The target was an HTH araC/xylS-type domain-containing protein from Comamonas thiooxydans: MLDRLVLQSASVREQQALARPLGGLAAQVRRRVLEYIDAHLARSEALTLSQLAQVANLSEFHFARMFRQSMGCTPHGWIALKRLARARDLLGQPRGAPALEMVAAECGYSSASHLARSFRVEMGVTPTQYARARRNT

The starting design was a helical minibinder of 89 residues: SKEQVKRDERTALARAEIIDELMASPRVQAHFRASAALRADFARVKKTFAALMRADPRDFAGYRRAFLRFERAFLKWLRRVIRLLRASS

Predicted starting complex, target first:
Amino acid sequence: MLDRLVLQSASVREQQALARPLGGLAAQVRRRVLEYIDAHLARSEALTLSQLAQVANLSEFHFARMFRQSMGCTPHGWIALKRLARARDLLGQPRGAPALEMVAAECGYSSASHLARSFRVEMGVTPTQYARARRNT
Amino acid sequence: SKEQVKRDERTALARAEIIDELMASPRVQAHFRASAALRADFARVKKTFAALMRADPRDFAGYRRAFLRFERAFLKWLRRVIRLLRASS
């Protein structure tokens, strides 16, 4: 019984992939959503699931499914990735890193503490350690 | 565990598909317009789903808690949908 259900599930997935050649968000919708995220990265109130779904002109539930299928992560996971990338760029500036509160604000973190925690989780080092390493290379 | 998070995410996305299918039904929409209780249940489903979509999948305990909150809200909403559809048949 379970093996038959697994085989049915695999067949259904294959048929769904063939029926949906774009595999999630339509390319123009995906572009619009990703551009919107980049433009509003520092403003968390503009990046709620509801707001992103509205940009896509989809329900929140449909949007979450299609985004996961297209991008391989949740919308929040994507935003976190983009914020981290911006933080790395700011921390690696040749003139020296801005104050951590400034970096947090520019990237959309709620505080320097939020930045430091998220950065350490993702990078394995603190923002200060990272900035120092970038200047020494 | 990491495997539990993967199962929970898969389940949540399957639940999201069911929600979309039911909310596309004219009969369900009619009950949605007529029942404040159904609207309140659905608001909780939306809130807990949004919170789950924000949860860090590497925080296993936190993700599990967010999933269970969503699952509870979903089942409460679904039970009311089914009850209303049966009463109107």

The binder's first and third helices lay across a mostly helical site. It offered hydrophobic surface at target L49, F61 and A64, polar groups at S59, H62, T74 and H76, and charges at R65, R68 and E122. Every structure and every effect on binding described here was computed, and none was measured. Each variant added binder mutations to the incumbent, the best design up to that point, and was judged against it.

## Variant 1: D20->E and R58->I

Binder D20 hydrogen-bonded to target S59 and the H62 backbone, lay against F61 and H62, and formed a salt bridge with R65. Binder R58, in a loop, paired with target E122. Together, D20->E and R58->I were predicted to be very harmful, and no reliable pose emerged. Glutamate keeps the charge but may reach too far for that polar network, while isoleucine cannot form a salt bridge.

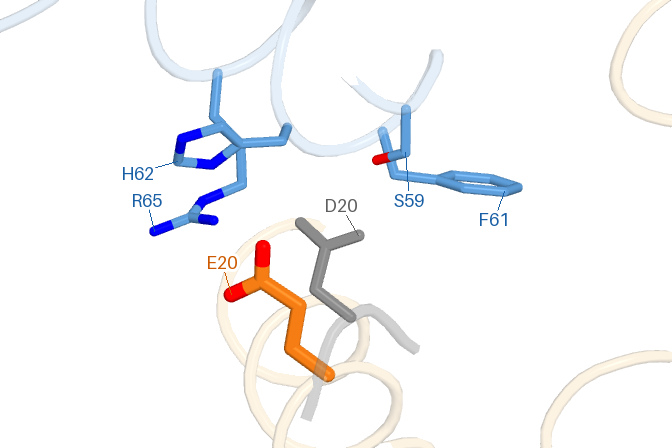
D20->E overlaid on the earlier pose near target S59, F61, H62 and R65, with the old side chain gray, the new one orange and target residues blue. Here and below, any dashes link polar atoms that lie close in one sampled model; only those that persist from model to model count as bonds in the text.

## Variant 2: F49->L and R58->F

Binder F49 rested on target L49, F61 and A64, and binder R58 reached target E122. With F49->L and R58->F, predicted binding fell sharply and the binder's placement became uncertain. Leucine may underfill the hydrophobic patch, though losing the loop's charge could also be responsible.

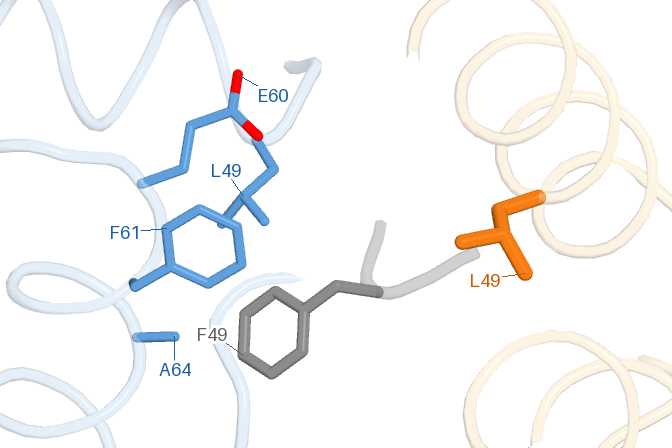
Binder F49->L overlaid on the earlier pose beside target L49, F61 and A64.

## Variant 3: D20->Q and R54->Y

D20->Q neutralized the aspartate between target S59, H62 and R65, and R54->Y replaced an arginine lying against target H76. This was a far poorer predicted binder, without a dependable pose. Glutamine can hydrogen-bond but cannot complement the charge of target R65, and a rigid tyrosine may fit less easily than a flexible arginine.

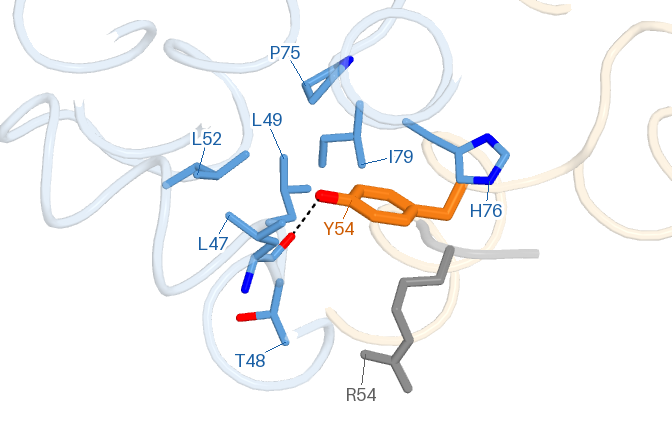
R54->Y near target L49, P75 and H76.

## Variant 4: L13->V and R58->K

L13->V shortened a side chain that leaned on target R65 and R68, while R58->K kept a positive charge opposite target E122. Conservative as they looked, the mutations were predicted to be strongly deleterious and left the docking unresolved. Valine has less reach and suits helices less well than leucine, and lysine may not reproduce arginine's geometry.

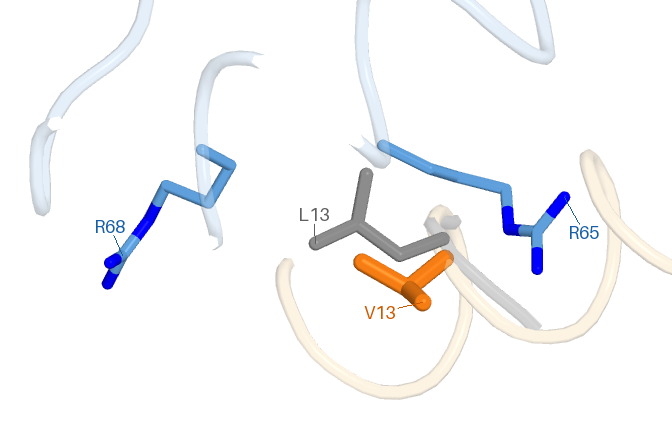
L13->V overlaid on the earlier pose with target R65 and R68.

## Variant 5: S25->D and R44->E

Neither binder S25, in a loop, nor R44, in the third helix, touched the target consistently. S25->D with R44->E was predicted to be beneficial, and this variant became the incumbent. The new residues made no lasting contacts either, so direct interactions did not explain the gain. A more negative binder might suit this arginine-rich target.

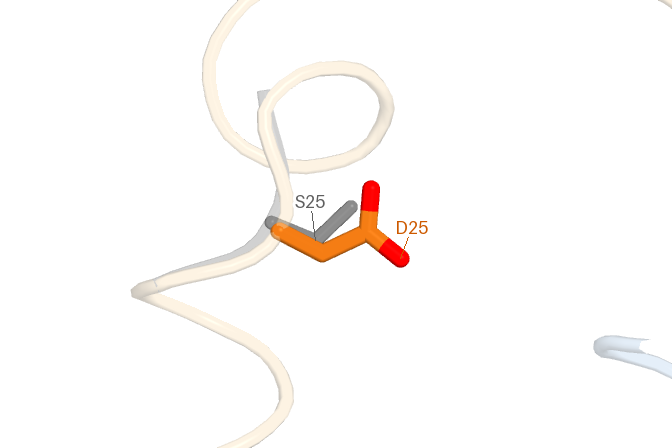
S25->D with the old binder overlaid on the new pose and no target residue near enough to draw.

## Variant 6: L13->Y and R15->D

L13->Y put an aromatic ring where leucine had met target R65 and R68, and R15->D reversed a charge that had no regular partner. The pair was predicted to boost binding and was carried forward.

Binder Y13 kept both arginine contacts and also reached target A64, although binder A50 lost its contact with target L49. D15 had no steady partner yet. A broad ring plausibly covers the arginines better than leucine or valine, but the charge reversal may share the credit.

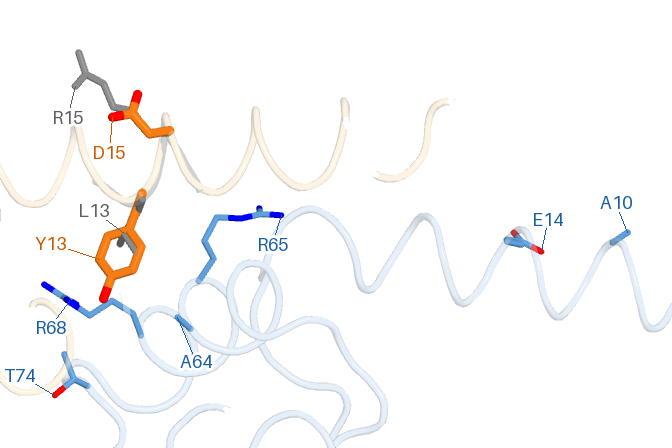
L13->Y and R15->D with target A10, E14, A64, R65 and R68.

## Variant 7: E9->K and E17->I

Binder E9 formed a salt bridge with target R68, and binder E17 lay against target R65. E9->K with E17->I was far inferior by the score, yielding no trustworthy pose. Both mutations took acids away from target arginines, and the lysine probably added repulsion.

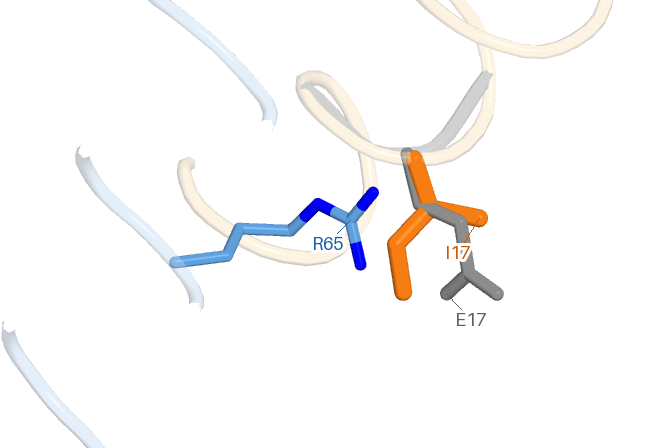
E17->I overlaid on the earlier pose next to target R65.

## Variant 8: I19->H and R54->L

I19->H altered one of the side chains around target F61, and R54->L altered the one against target H76. The combination was predicted to diminish binding greatly, and no clear arrangement was found. Histidine may be too polar for the hydrophobic cluster around F61, while leucine lacks arginine's length and charge.

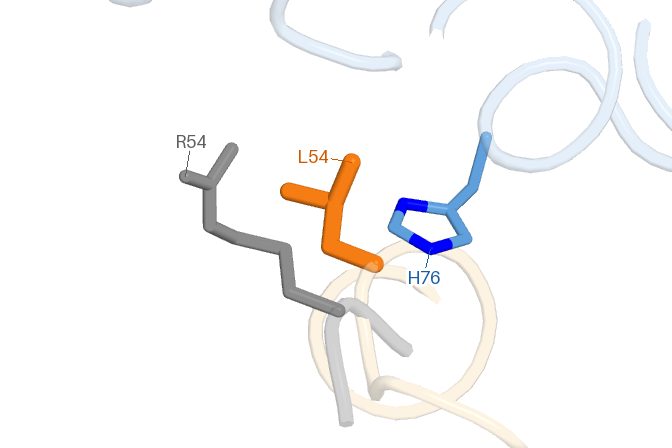
R54->L beside target H76.

## Variant 9: E17->H and D20->S

E17->H and D20->S removed two acids next to target R65, the second of which also engaged S59, F61 and H62. The prediction was for much poorer binding.

The pose shifted. Binder H17 hydrogen-bonded to target R65, but S20 only grazed S59, F61 and H62. A short, neutral serine seemed unable to sustain the aspartate's network.

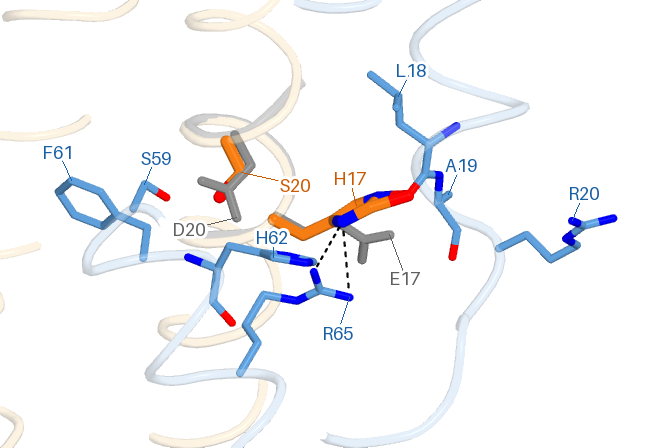
D20->S and E17->H near target S59, F61, H62 and R65, with the old binder overlaid on the new pose.

## Variant 10: E17->D and D20->H

At the same positions, E17->D shortened the acid touching target R65, and D20->H replaced the one bridging to it. This variant was predicted to be markedly deleterious.

In a shifted pose, binder D17 took over the R65 salt bridge and hydrogen-bonded to target Q16. Binder H20 still bonded to target S59 and touched H62, but lost the bond to its backbone. The binder's L85 and R86 also reached the target's N-terminus. Supplying the charge from a neighboring turn apparently could not replace D20.

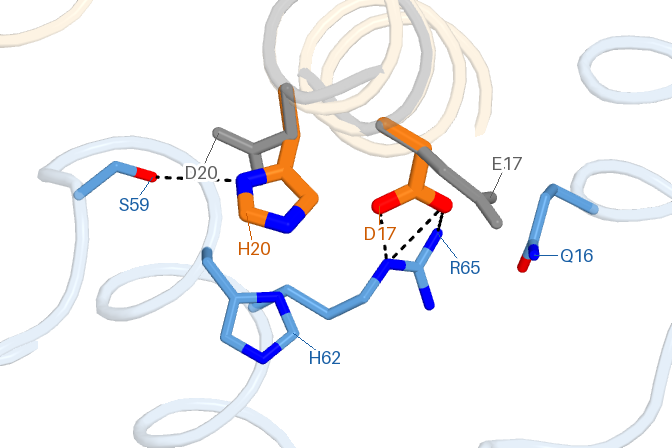
D20->H and E17->D near target Q16, S59, H62 and R65, with the old binder overlaid on the new pose.

## Variant 11: A16->M and R54->Q

Binder A16 sat against target F61 and R65, and binder R54 against target H76. A16->M with R54->Q produced a far poorer predicted binder.

Both new residues kept those partners, but the pose moved. The first helix gained contacts with target S9 and R13, while binder Y13 and M53 lost target A64. Methionine's bulk may have pried the surfaces apart.

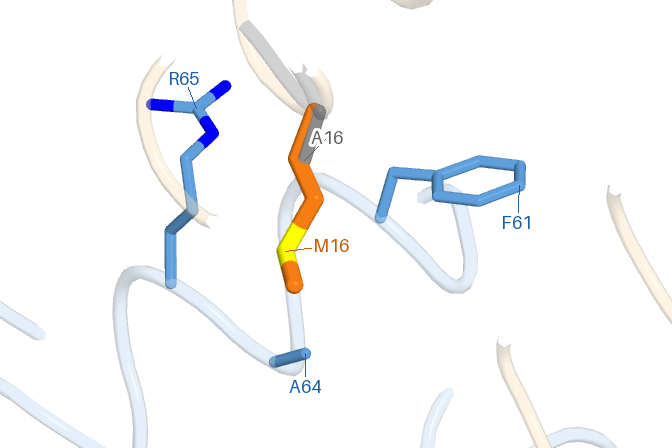
A16->M by target F61, A64 and R65, with the old binder overlaid on the new pose.

## Variant 12: M53->Y and R58->I

Binder M53 nestled against target L49 and A64, with its backbone hydrogen-bonded to T74, while binder R58 paired with target E122. M53->Y and R58->I together were predicted to do great harm.

Binder Y53 bonded to the target L47 backbone and lay among T48, L49, P75 and H76, and I58 met target R117, S118 and V121. However, the binder had moved, losing the salt bridge from E9 to target R68 and the contacts of Y13 with R65 and A16 with F61. The new interactions seemed a poor trade for the old.

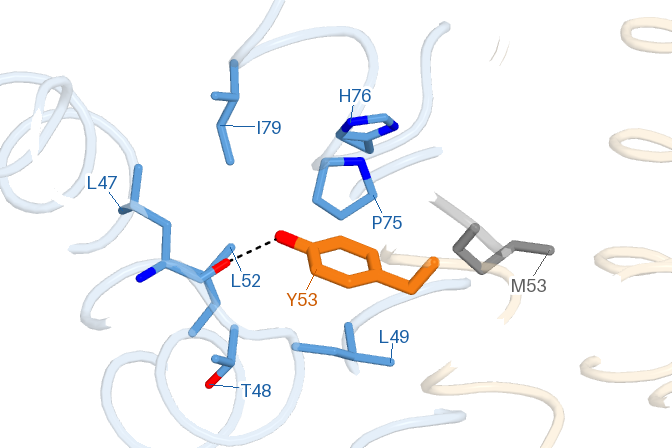
M53->Y among target L47, T48, L49, P75 and H76.

## Variant 13: E9->Q and K46->E

E9->Q neutralized the partner of target R68, and K46->E reversed the charge of a lysine resting on target F61. By the score, the result was greatly inferior.

Binder Q9 had no consistent contact. E46 still touched target F61 but sat close to target E60, where repulsion was likely. Any benefit from negative charge seemed to depend on its location.

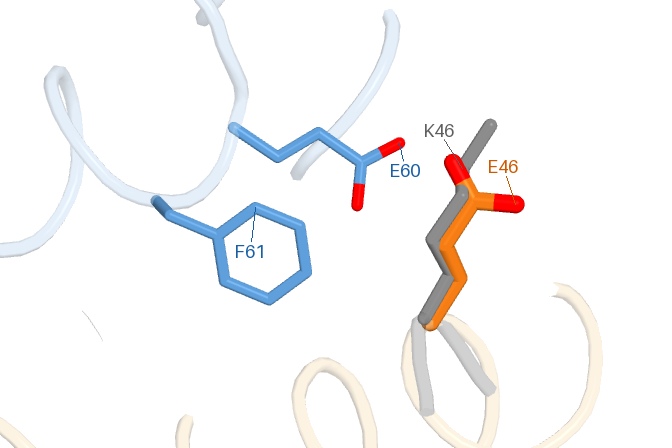
K46->E next to target E60 and F61.

## Variant 14: T11->I and A16->S

T11->I changed a threonine with no stable target contact, and A16->S added a hydroxyl to the alanine against target F61 and R65. This was a better predicted binder and took over as the incumbent.

Binder I11 settled against target A10 and E14. S16 stayed on target F61 and made side-chain and backbone hydrogen bonds with R65, while binder D20 kept its polar bonds but stopped packing against target H62. Serine probably fitted where methionine was too large, though either mutation could have driven the gain.

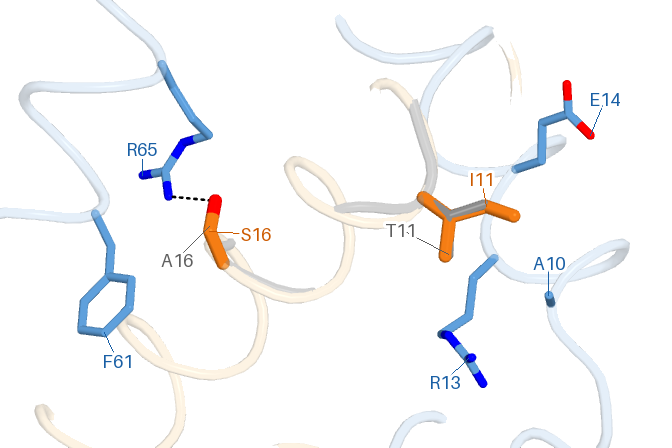
A16->S and T11->I near target A10, E14, F61 and R65, with the old binder overlaid on the new pose.

## Variant 15: E17->M and D20->I

Binder E17 now touched target R65 and formed a salt bridge with target R20, while binder D20 still held S59, H62 and R65. E17->M with D20->I was predicted to weaken binding drastically, leaving no credible pose. These hydrophobic side chains could supply none of the salt bridges or hydrogen bonds the acids had made.

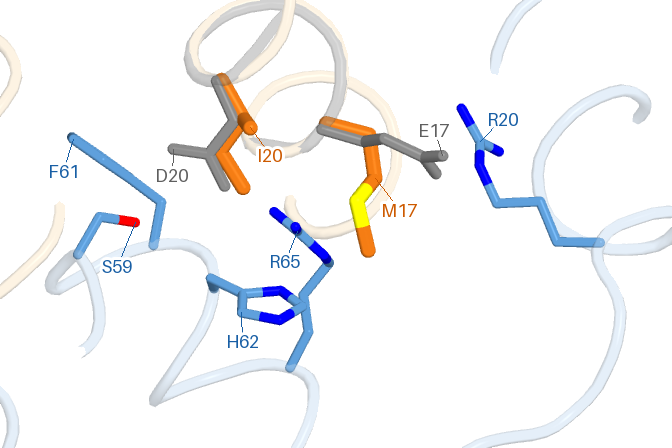
D20->I and E17->M overlaid on the earlier pose near target R20, S59, H62 and R65.

## Variant 16: A14->G and L85->Q

Binder A14 only brushed target R13, A17 and R20, and binder L85 hardly reached target L2. A14->G with L85->Q was predicted to be severely harmful, and the pose was indeterminate. Such faint contacts did not explain the loss. Glycine may have destabilized the first helix, or glutamine may have disturbed the binder's own packing.

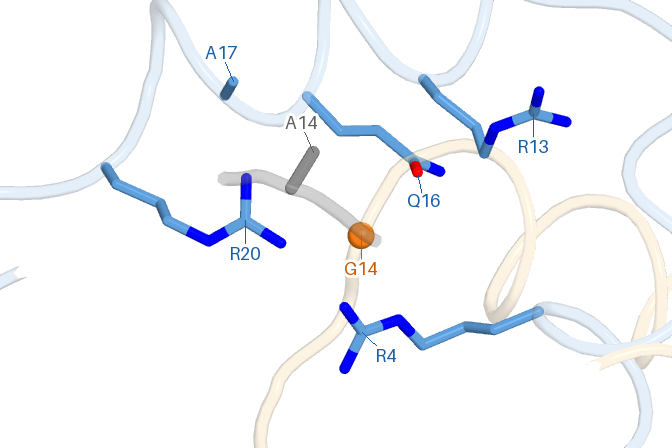
A14->G overlaid on the earlier pose near target R13, A17 and R20.

## Variant 17: E9->R and F49->L

E9->R replaced the acid paired with target R68, and F49->L shrank the side chain on target L49, F61 and A64. Predicted binding dropped steeply, with no convincing placement of the binder. Arginine would be expected to repel R68, and leucine may again have left a gap.

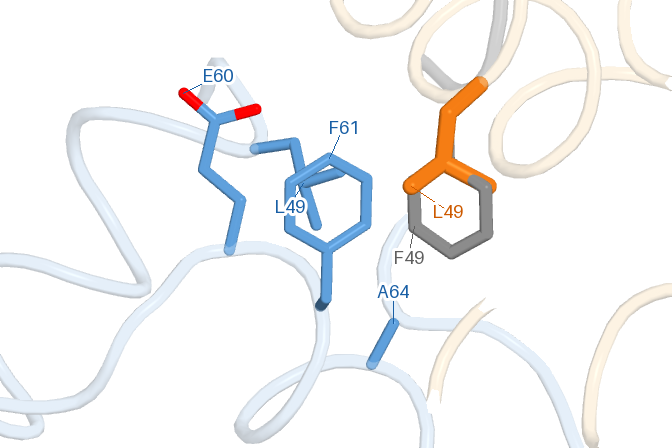
Binder F49->L overlaid on the earlier pose with target L49, E60, F61 and A64.

## Variant 18: V45->I and L75->F

V45->I enlarged a residue touching target F61, and L75->F one that scarcely reached target R13. The pair was predicted to be roughly neutral, so the incumbent stayed.

Binder I45 kept the F61 contact and F75 lay against target R13, while binder K46 traded F61 for a salt bridge with target E60. The extra bulk seemed to be accommodated without clear benefit.

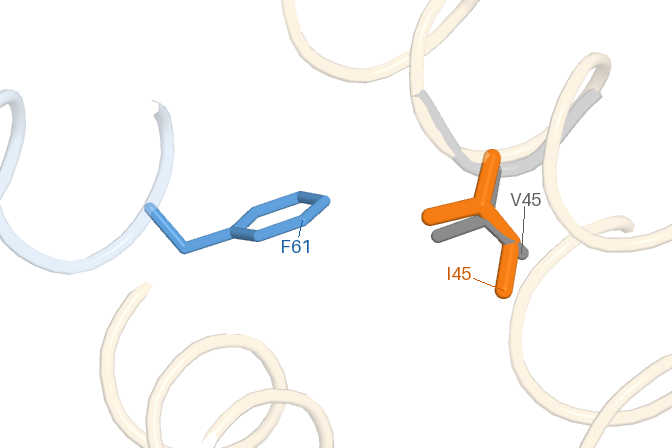
V45->I against target F61.

## What this target wants

The best design was variant 14, which carried S25->D, R44->E, L13->Y, R15->D, T11->I and A16->S. It was a far better predicted binder than the start, with a confidently modelled interface.

Its sequence was: SKEQVKRDERIAYADSEIIDELMADPRVQAHFRASAALRADFAEVKKTFAALMRADPRDFAGYRRAFLRFERAFLKWLRRVIRLLRASS

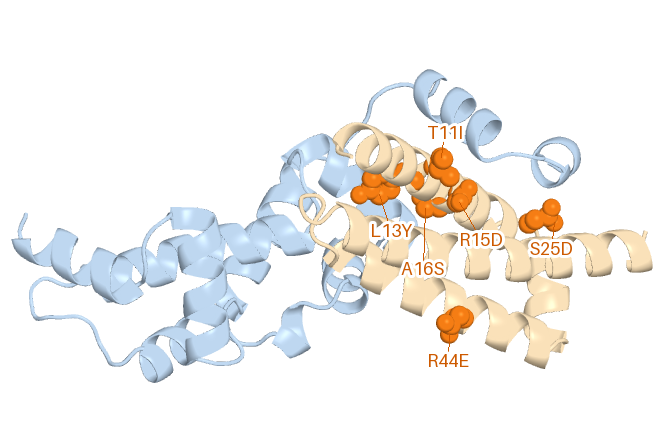
The final complex, with the target pale blue, the binder pale orange and side chains that differ from the start as orange spheres.

Because mutations came in pairs, preferences at single positions remain inferences. The predictions favored a hydrophobic center, with binder I19, F42, V45, F49 and the stem of K46 around target F61, and F49 and M53 covering target L49 and A64. Position 45 tolerated isoleucine, but variants with a smaller residue at 49, histidine at 19 or tyrosine at 53 fared badly.

Along the first helix, the predictions favored acids facing target arginines: E9 for R68, E17 for R20 and D20 for R65. Every variant that replaced one was much poorer, even when the charge was kept. Position 13 did best with an aromatic ring, and position 16 with a small hydrogen-bonding side chain. Keeping binder R54 against target H76 and R58 opposite E122 was favored too.

The best design also reached the target's N-terminal region. Binder D15 and E71 paired with target R13, R10 with E14 and E21 with R4, while binder I11, L22 and L78 added hydrophobic contact. Overall, the predictions favored extra negative charge at the margins, and argued against an acid at 46 beside target E60, a positive charge at 9, bulk at 16 and possibly glycine within the first helix.